Client: Which surface does this nanobody cover on its target, a YlbF family regulator from Halanaerobium?

Target: MSKISEKAQELGQLLINSEEYLKMEKAEESLENDEKAVEMLNNFEEKQQEFANDRSNQELRTELQSLQKEMLKNDKINNYFQTQQQFGKLMDTINHEISHILNPDQGCCSSDEGCCS

Starting nanobody: QVQLVESGGGLVQVGGSLRLSCVVSGSIRRFLSMGWYRQAPGKRREMVADINFLGITDYAGSVKGRFTISRDNAKKTSYLQMNNVKPEDTGVYYCRLGSGVPYWGQGTQVTVSS

Predicted structure:
Amino acid sequence: MSKISEKAQELGQLLINSEEYLKMEKAEESLENDEKAVEMLNNFEEKQQEFANDRSNQELRTELQSLQKEMLKNDKINNYFQTQQQFGKLMDTINHEISHILNPDQGCCSSDEGCCS
Amino acid sequence: QVQLVESGGGLVQVGGSLRLSCVVSGSIRRFLSMGWYRQAPGKRREMVADINFLGITDYAGSVKGRFTISRDNAKKTSYLQMNNVKPEDTGVYYCRLGSGVPYWGQGTQVTVSS
């Protein structure tokens, strides 16, 4: 096992024990145990499959948009979405720190959504 | 364990259409996001399209209105429908699964010819 590989494994252990990861896992479990939330997701998945088989169907498109809006109002679904976003930001920070060391003169990326956070 | 296999790449004429598929094998969480990134020669890998577990999509400005991402959770597959392709769309297209600790495919080449 190389020293780089050992440090990568150590980082992985820190990540799975991080507040961000644990909150995301708790939110996923809470979502899976909420019958109403799971029913909303199942209904959405069924409509997605119907739309995939009939992509010109505007009624199905409108139904999908409405279901998405309702899912975001559900506390368990919305919380899981938020924890995914927070863990994603942690991963972005790690990648940014590595990139800075490898390319110290590069600065922030040129992405439309800010790259330094 | 988890593998992502892209397919559907190839040569397409300017203004034409192409559909990319990404099939996920292995045991995966139900609620992962799926996405497509691309890399042109000499450029950084850039986001093209993303779809989360809620079906909410996000697109790069350069492809909005022309490309459509979709997913079929029963088949563990994401699709990228590329319409009205332009020379700027040439590159290697990579499938992505997950947002925090993502899995990546090996890529499929898309070449837009005039």

Consultant: It covers a helical face where hydrophobic side chains lie among glutamates and glutamines. Every structure and binding outcome here comes from computation, with no experimental measurement behind it. Numbering runs sequentially along each chain and follows no antibody scheme.

Client: What does L54->N in the binder's CDR2 do?

Consultant: It ranks lower than the start. Leucine rests against the target's M71, L72, I77 and F81, a greasy patch that probably suits a polar amide poorly. The variant has no reliable pose to show new contacts.

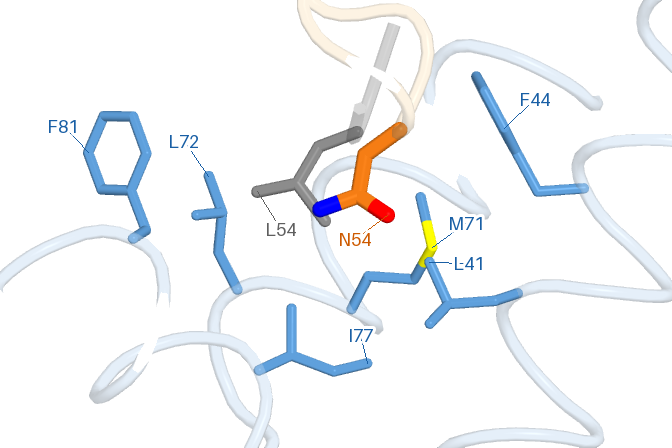
L54->N overlaid on the earlier pose, with the old side chain gray, the new one orange and target residues, including M71, L72 and F81, blue. Dashes in these pictures mark polar contacts in a single prediction; the text follows the consensus of the predictions, so the two can differ.

Client: And F53->H next door?

Consultant: Computed binding goes down. Phenylalanine nestles among target residues L41, I77, Y80, F81 and Q84. Histidine keeps a ring but is smaller and more polar, a likely mismatch, though its placement is uncertain.

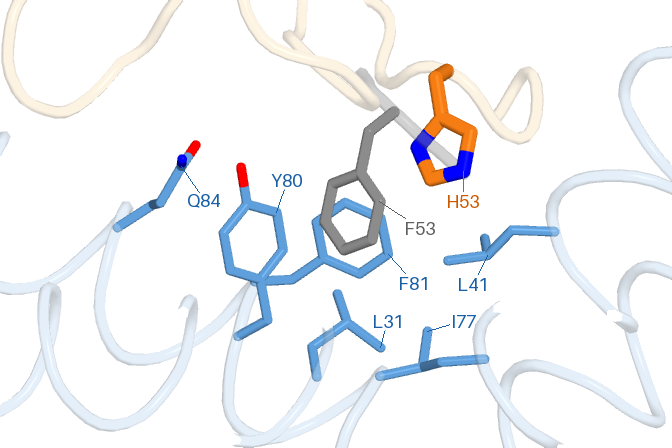
F53->H beside target residues L41, Y80 and F81.

Client: How about F53->V?

Consultant: That is a predicted loss, with no dependable pose. Valine is hydrophobic but presumably too short to span the target from L41 to F81.

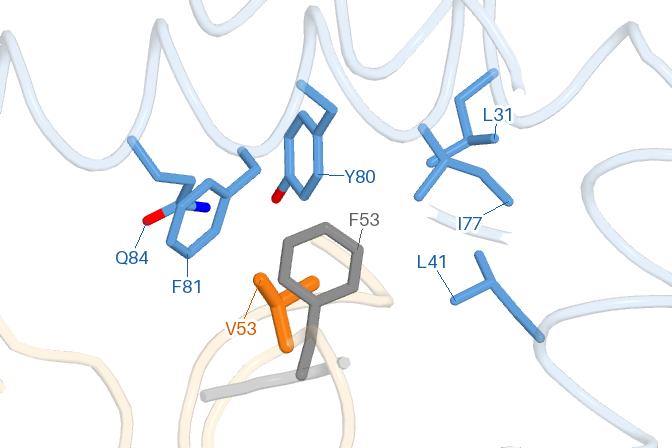
F53->V with the target's L41, I77 and F81.

Client: What happens with L54->G?

Consultant: It is predicted to impair binding. Glycine removes the side chain that meets the target's M71 and L72, and may loosen the loop. How this variant docks is unresolved.

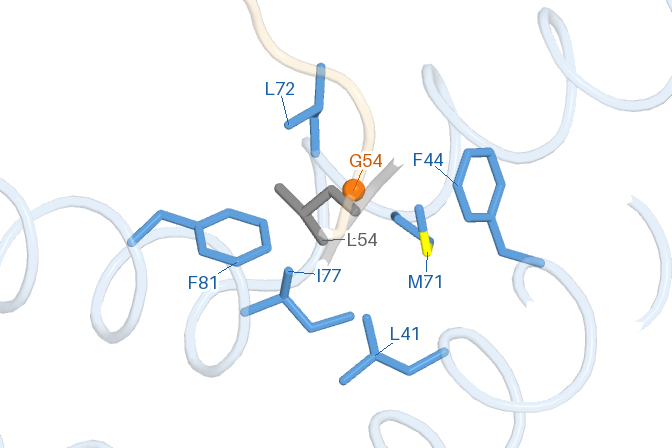
L54->G near target residues M71, L72 and I77.

Client: What about R30->K in CDR1?

Consultant: It ranks about level, so the start remains the current lead. Arginine's hydrogen bond to target N42 gives way to a backbone hydrogen bond with E28 and contact with E32, apparently an even trade.

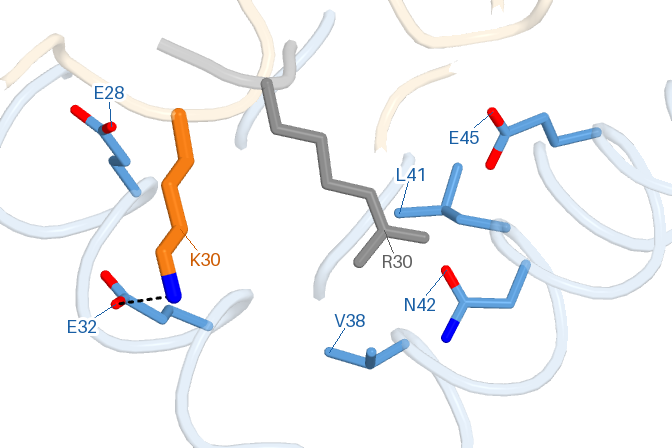
R30->K with the target's E28, E32 and N42.

Client: And I51->W in CDR2?

Consultant: This mutation ranks lower. Isoleucine only grazes target Q48. A bulky indole might crowd the loop, but without a trustworthy pose the contacts offer no explanation.

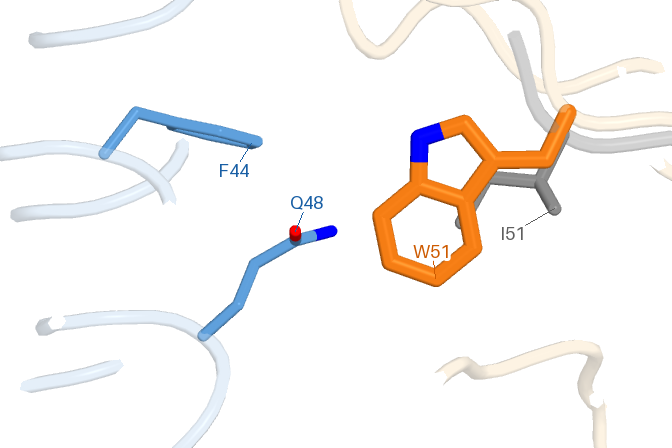
I51->W overlaid on the earlier pose, near target F44 and Q48.

Client: How does F53->T fare?

Consultant: Computed binding falls, and the docking is uncertain. Threonine is both short and polar, so it probably cannot replace the ring against the target's I77, Y80 and F81.

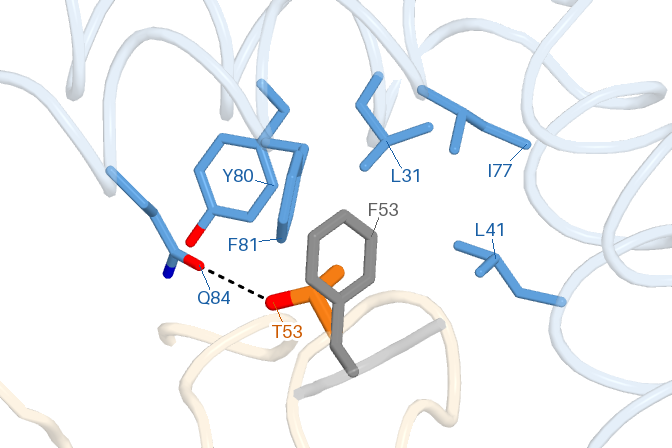
F53->T among target residues I77, Y80 and F81.

Client: What does S99->I do in CDR3?

Consultant: It brings a predicted gain and becomes the current lead. Serine has no stable partner, whereas isoleucine leans on target Q84. The larger side chain plausibly buries some of that glutamine's carbon stem.

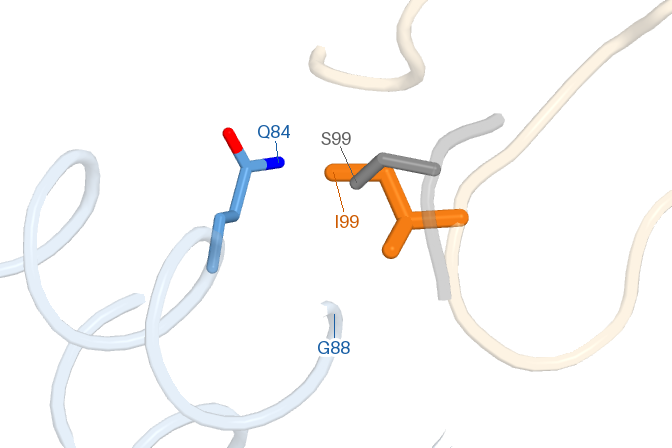
S99->I beside the target's Q84 and G88.

Client: With I99 in place, what about R30->P?

Consultant: It ranks far lower. Proline cannot make arginine's hydrogen bond to target N42, and it restricts the backbone. Either could matter, but no credible pose emerges to distinguish them.

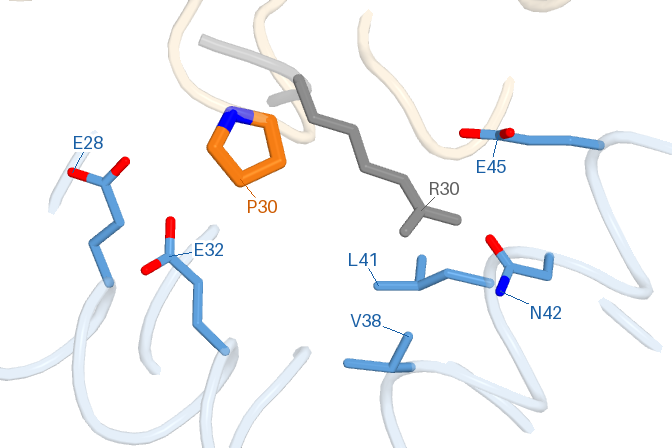
R30->P with target residues E28, E32 and N42.

Client: And I56->M in CDR2?

Consultant: Computed binding is essentially unchanged, so isoleucine stays. Both side chains touch target F81, so methionine seems to add little, while binder F31 loses contact with target E28.

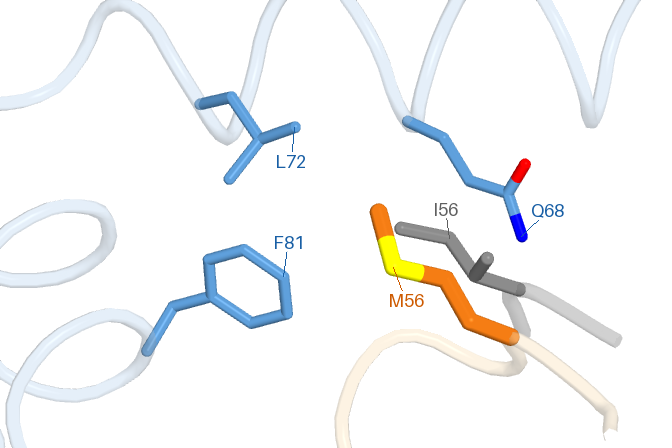
I56->M near the target's Q68, L72 and F81.

Client: What comes of L54->H?

Consultant: A large predicted loss. In the current lead, leucine contacts the target's M71, L72, I77 and F81 and makes a backbone hydrogen bond to Q68. The variant cannot be placed reliably, but a flat, polar ring probably fits this patch badly.

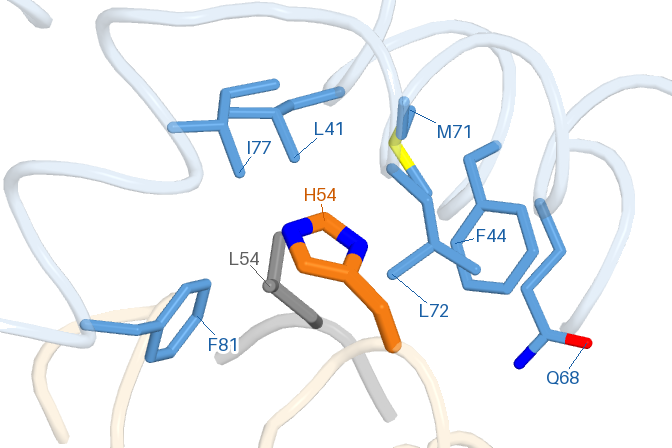
L54->H among target residues Q68, M71, L72 and F81.

Client: And L54->K?

Consultant: Computed binding drops sharply, again without a settled pose. Despite its long carbon chain, lysine would bring a charge into the same hydrophobic patch, where shedding water is likely costly.

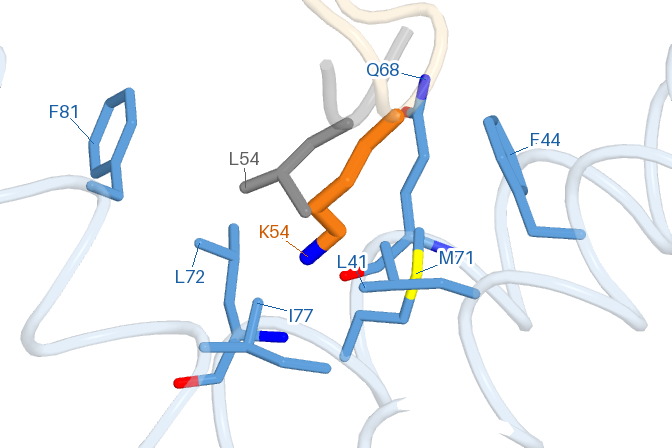
L54->K overlaid on the earlier pose, near target M71, L72 and I77.

Client: What does G100->Y do in CDR3?

Consultant: This step ranks higher and is carried forward. Glycine hardly reaches the target's F87 and M91, while tyrosine lies against both, plausibly covering exposed hydrophobic surface.

The wider interface shifts too. Binder G55 gains a backbone hydrogen bond to target Q48, and framework T68 meets target A52 and hydrogen-bonds to R55. Binder F31 loses its backbone bond to target Q84, and L54 loses target M71 and I77. The benefit may therefore involve more than the ring's own contacts.

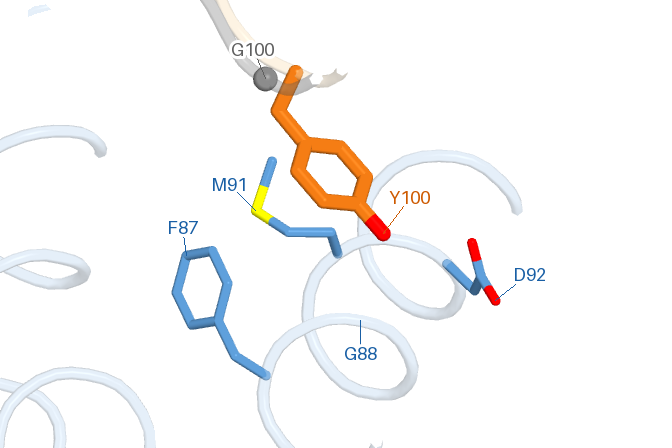
G100->Y with the old binder overlaid on the new pose, beside target F87 and M91.

Client: How does I56->M fare on this background?

Consultant: It is predicted to improve binding and joins the current lead. Isoleucine now only brushes target Q68, whereas methionine reaches F81, and binder L54 regains target I77. The longer, flexible chain seems to restore a contact that isoleucine could still make before Y100 arrived.

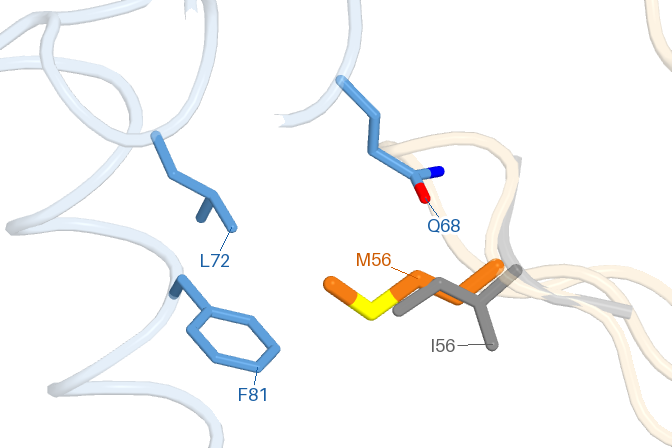
I56->M with target residues Q68, L72 and F81.

Client: What about F31->K in CDR1?

Consultant: It ranks much lower. Lysine keeps phenylalanine's contacts with the target's E28, L31, E32 and Y80 and adds a salt bridge to E32, but loses L41. Binder R30 loses a backbone bond to target E28 and L54 loses target I77, although framework N73 gains a hydrogen bond to target E45. The new polar contacts apparently cannot repay the lost hydrophobic packing.

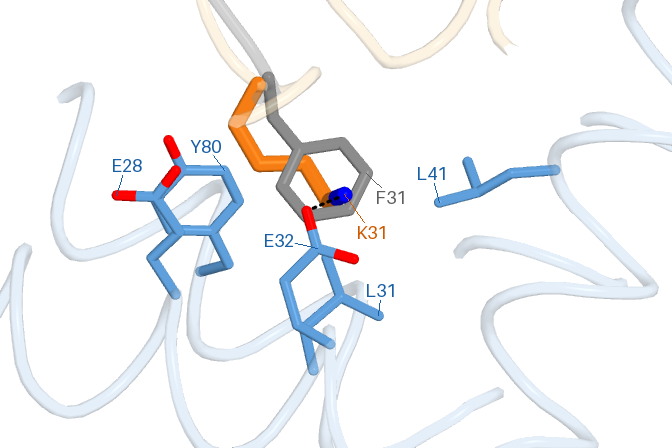
F31->K among the target's L31, E32, L41 and Y80.

Client: And F53->M?

Consultant: Computed binding goes down steeply. Methionine holds the target's Y80, F81 and Q84 but gives up L31, L41 and I77. Binder F31, L54 and M56 also lose target E32, I77 and F81 respectively, though F31 recovers its backbone bond to Q84. This suggests that the broad, rigid ring helps seat its neighbours.

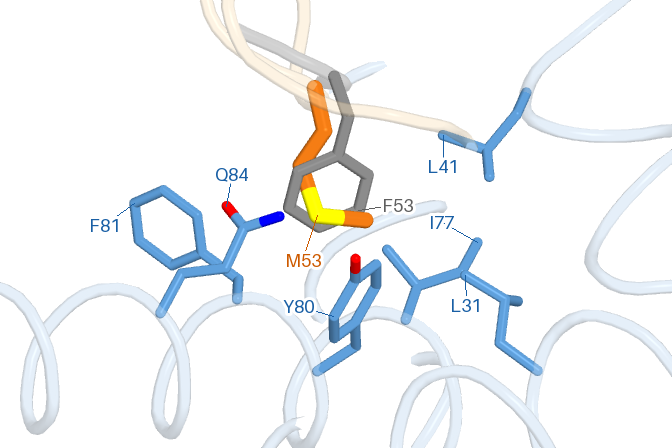
F53->M beside target residues L31, L41, Y80 and F81.

Client: What does R30->P do in the current lead?

Consultant: Here it gives a predicted gain and is kept. Arginine has by now left target N42, instead touching E32 and making a backbone bond to E28. Proline sits against both glutamates, while binder Y100 loses contact with target G88. With no N42 bond to sacrifice, proline may now steady a loop shape that suits the shifted interface.

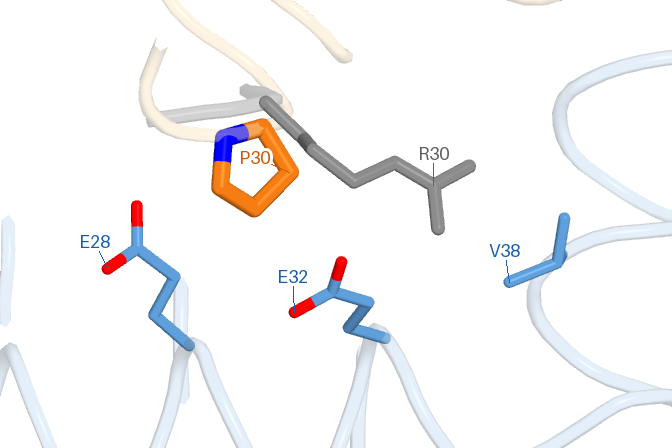
R30->P near the target's E28, E32 and V38.

Client: Which design is best overall?

Consultant: The one carrying S99->I, G100->Y, I56->M and R30->P. It ranks far higher than the start, and its predicted interface is confident.

Final nanobody: QVQLVESGGGLVQVGGSLRLSCVVSGSIRPFLSMGWYRQAPGKRREMVADINFLGMTDYAGSVKGRFTISRDNAKKTSYLQMNNVKPEDTGVYYCRLGIYVPYWGQGTQVTVSS

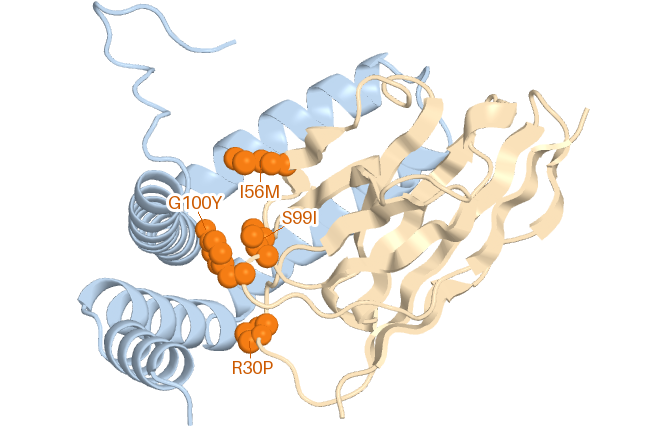
The whole final complex, with the target pale blue, the binder pale orange and side chains that differ from the start as orange spheres.

Client: So what does this target want from a binder?

Consultant: The predictions favor a hydrophobic centre: binder F31 against the target's L31, L41 and Y80, F53 spanning from L31 and L41 to F81, and L54 on M71, L72, I77 and F81. Around it they favor isoleucine at binder position 99, although its Q84 contact is not evident in the final model, and an aromatic at 100 over target F87 and M91. Polar contacts line the rim, including salt bridges from binder R29 and R71 to target E28 and E45.

They disfavor smaller, polar or flexible replacements at binder position 53, glycine or polar side chains at 54, lysine at 31 and tryptophan at 51. M56 and P30 are favored only in the later designs containing Y100, so a mutation deserves another look once its surrounding contacts change.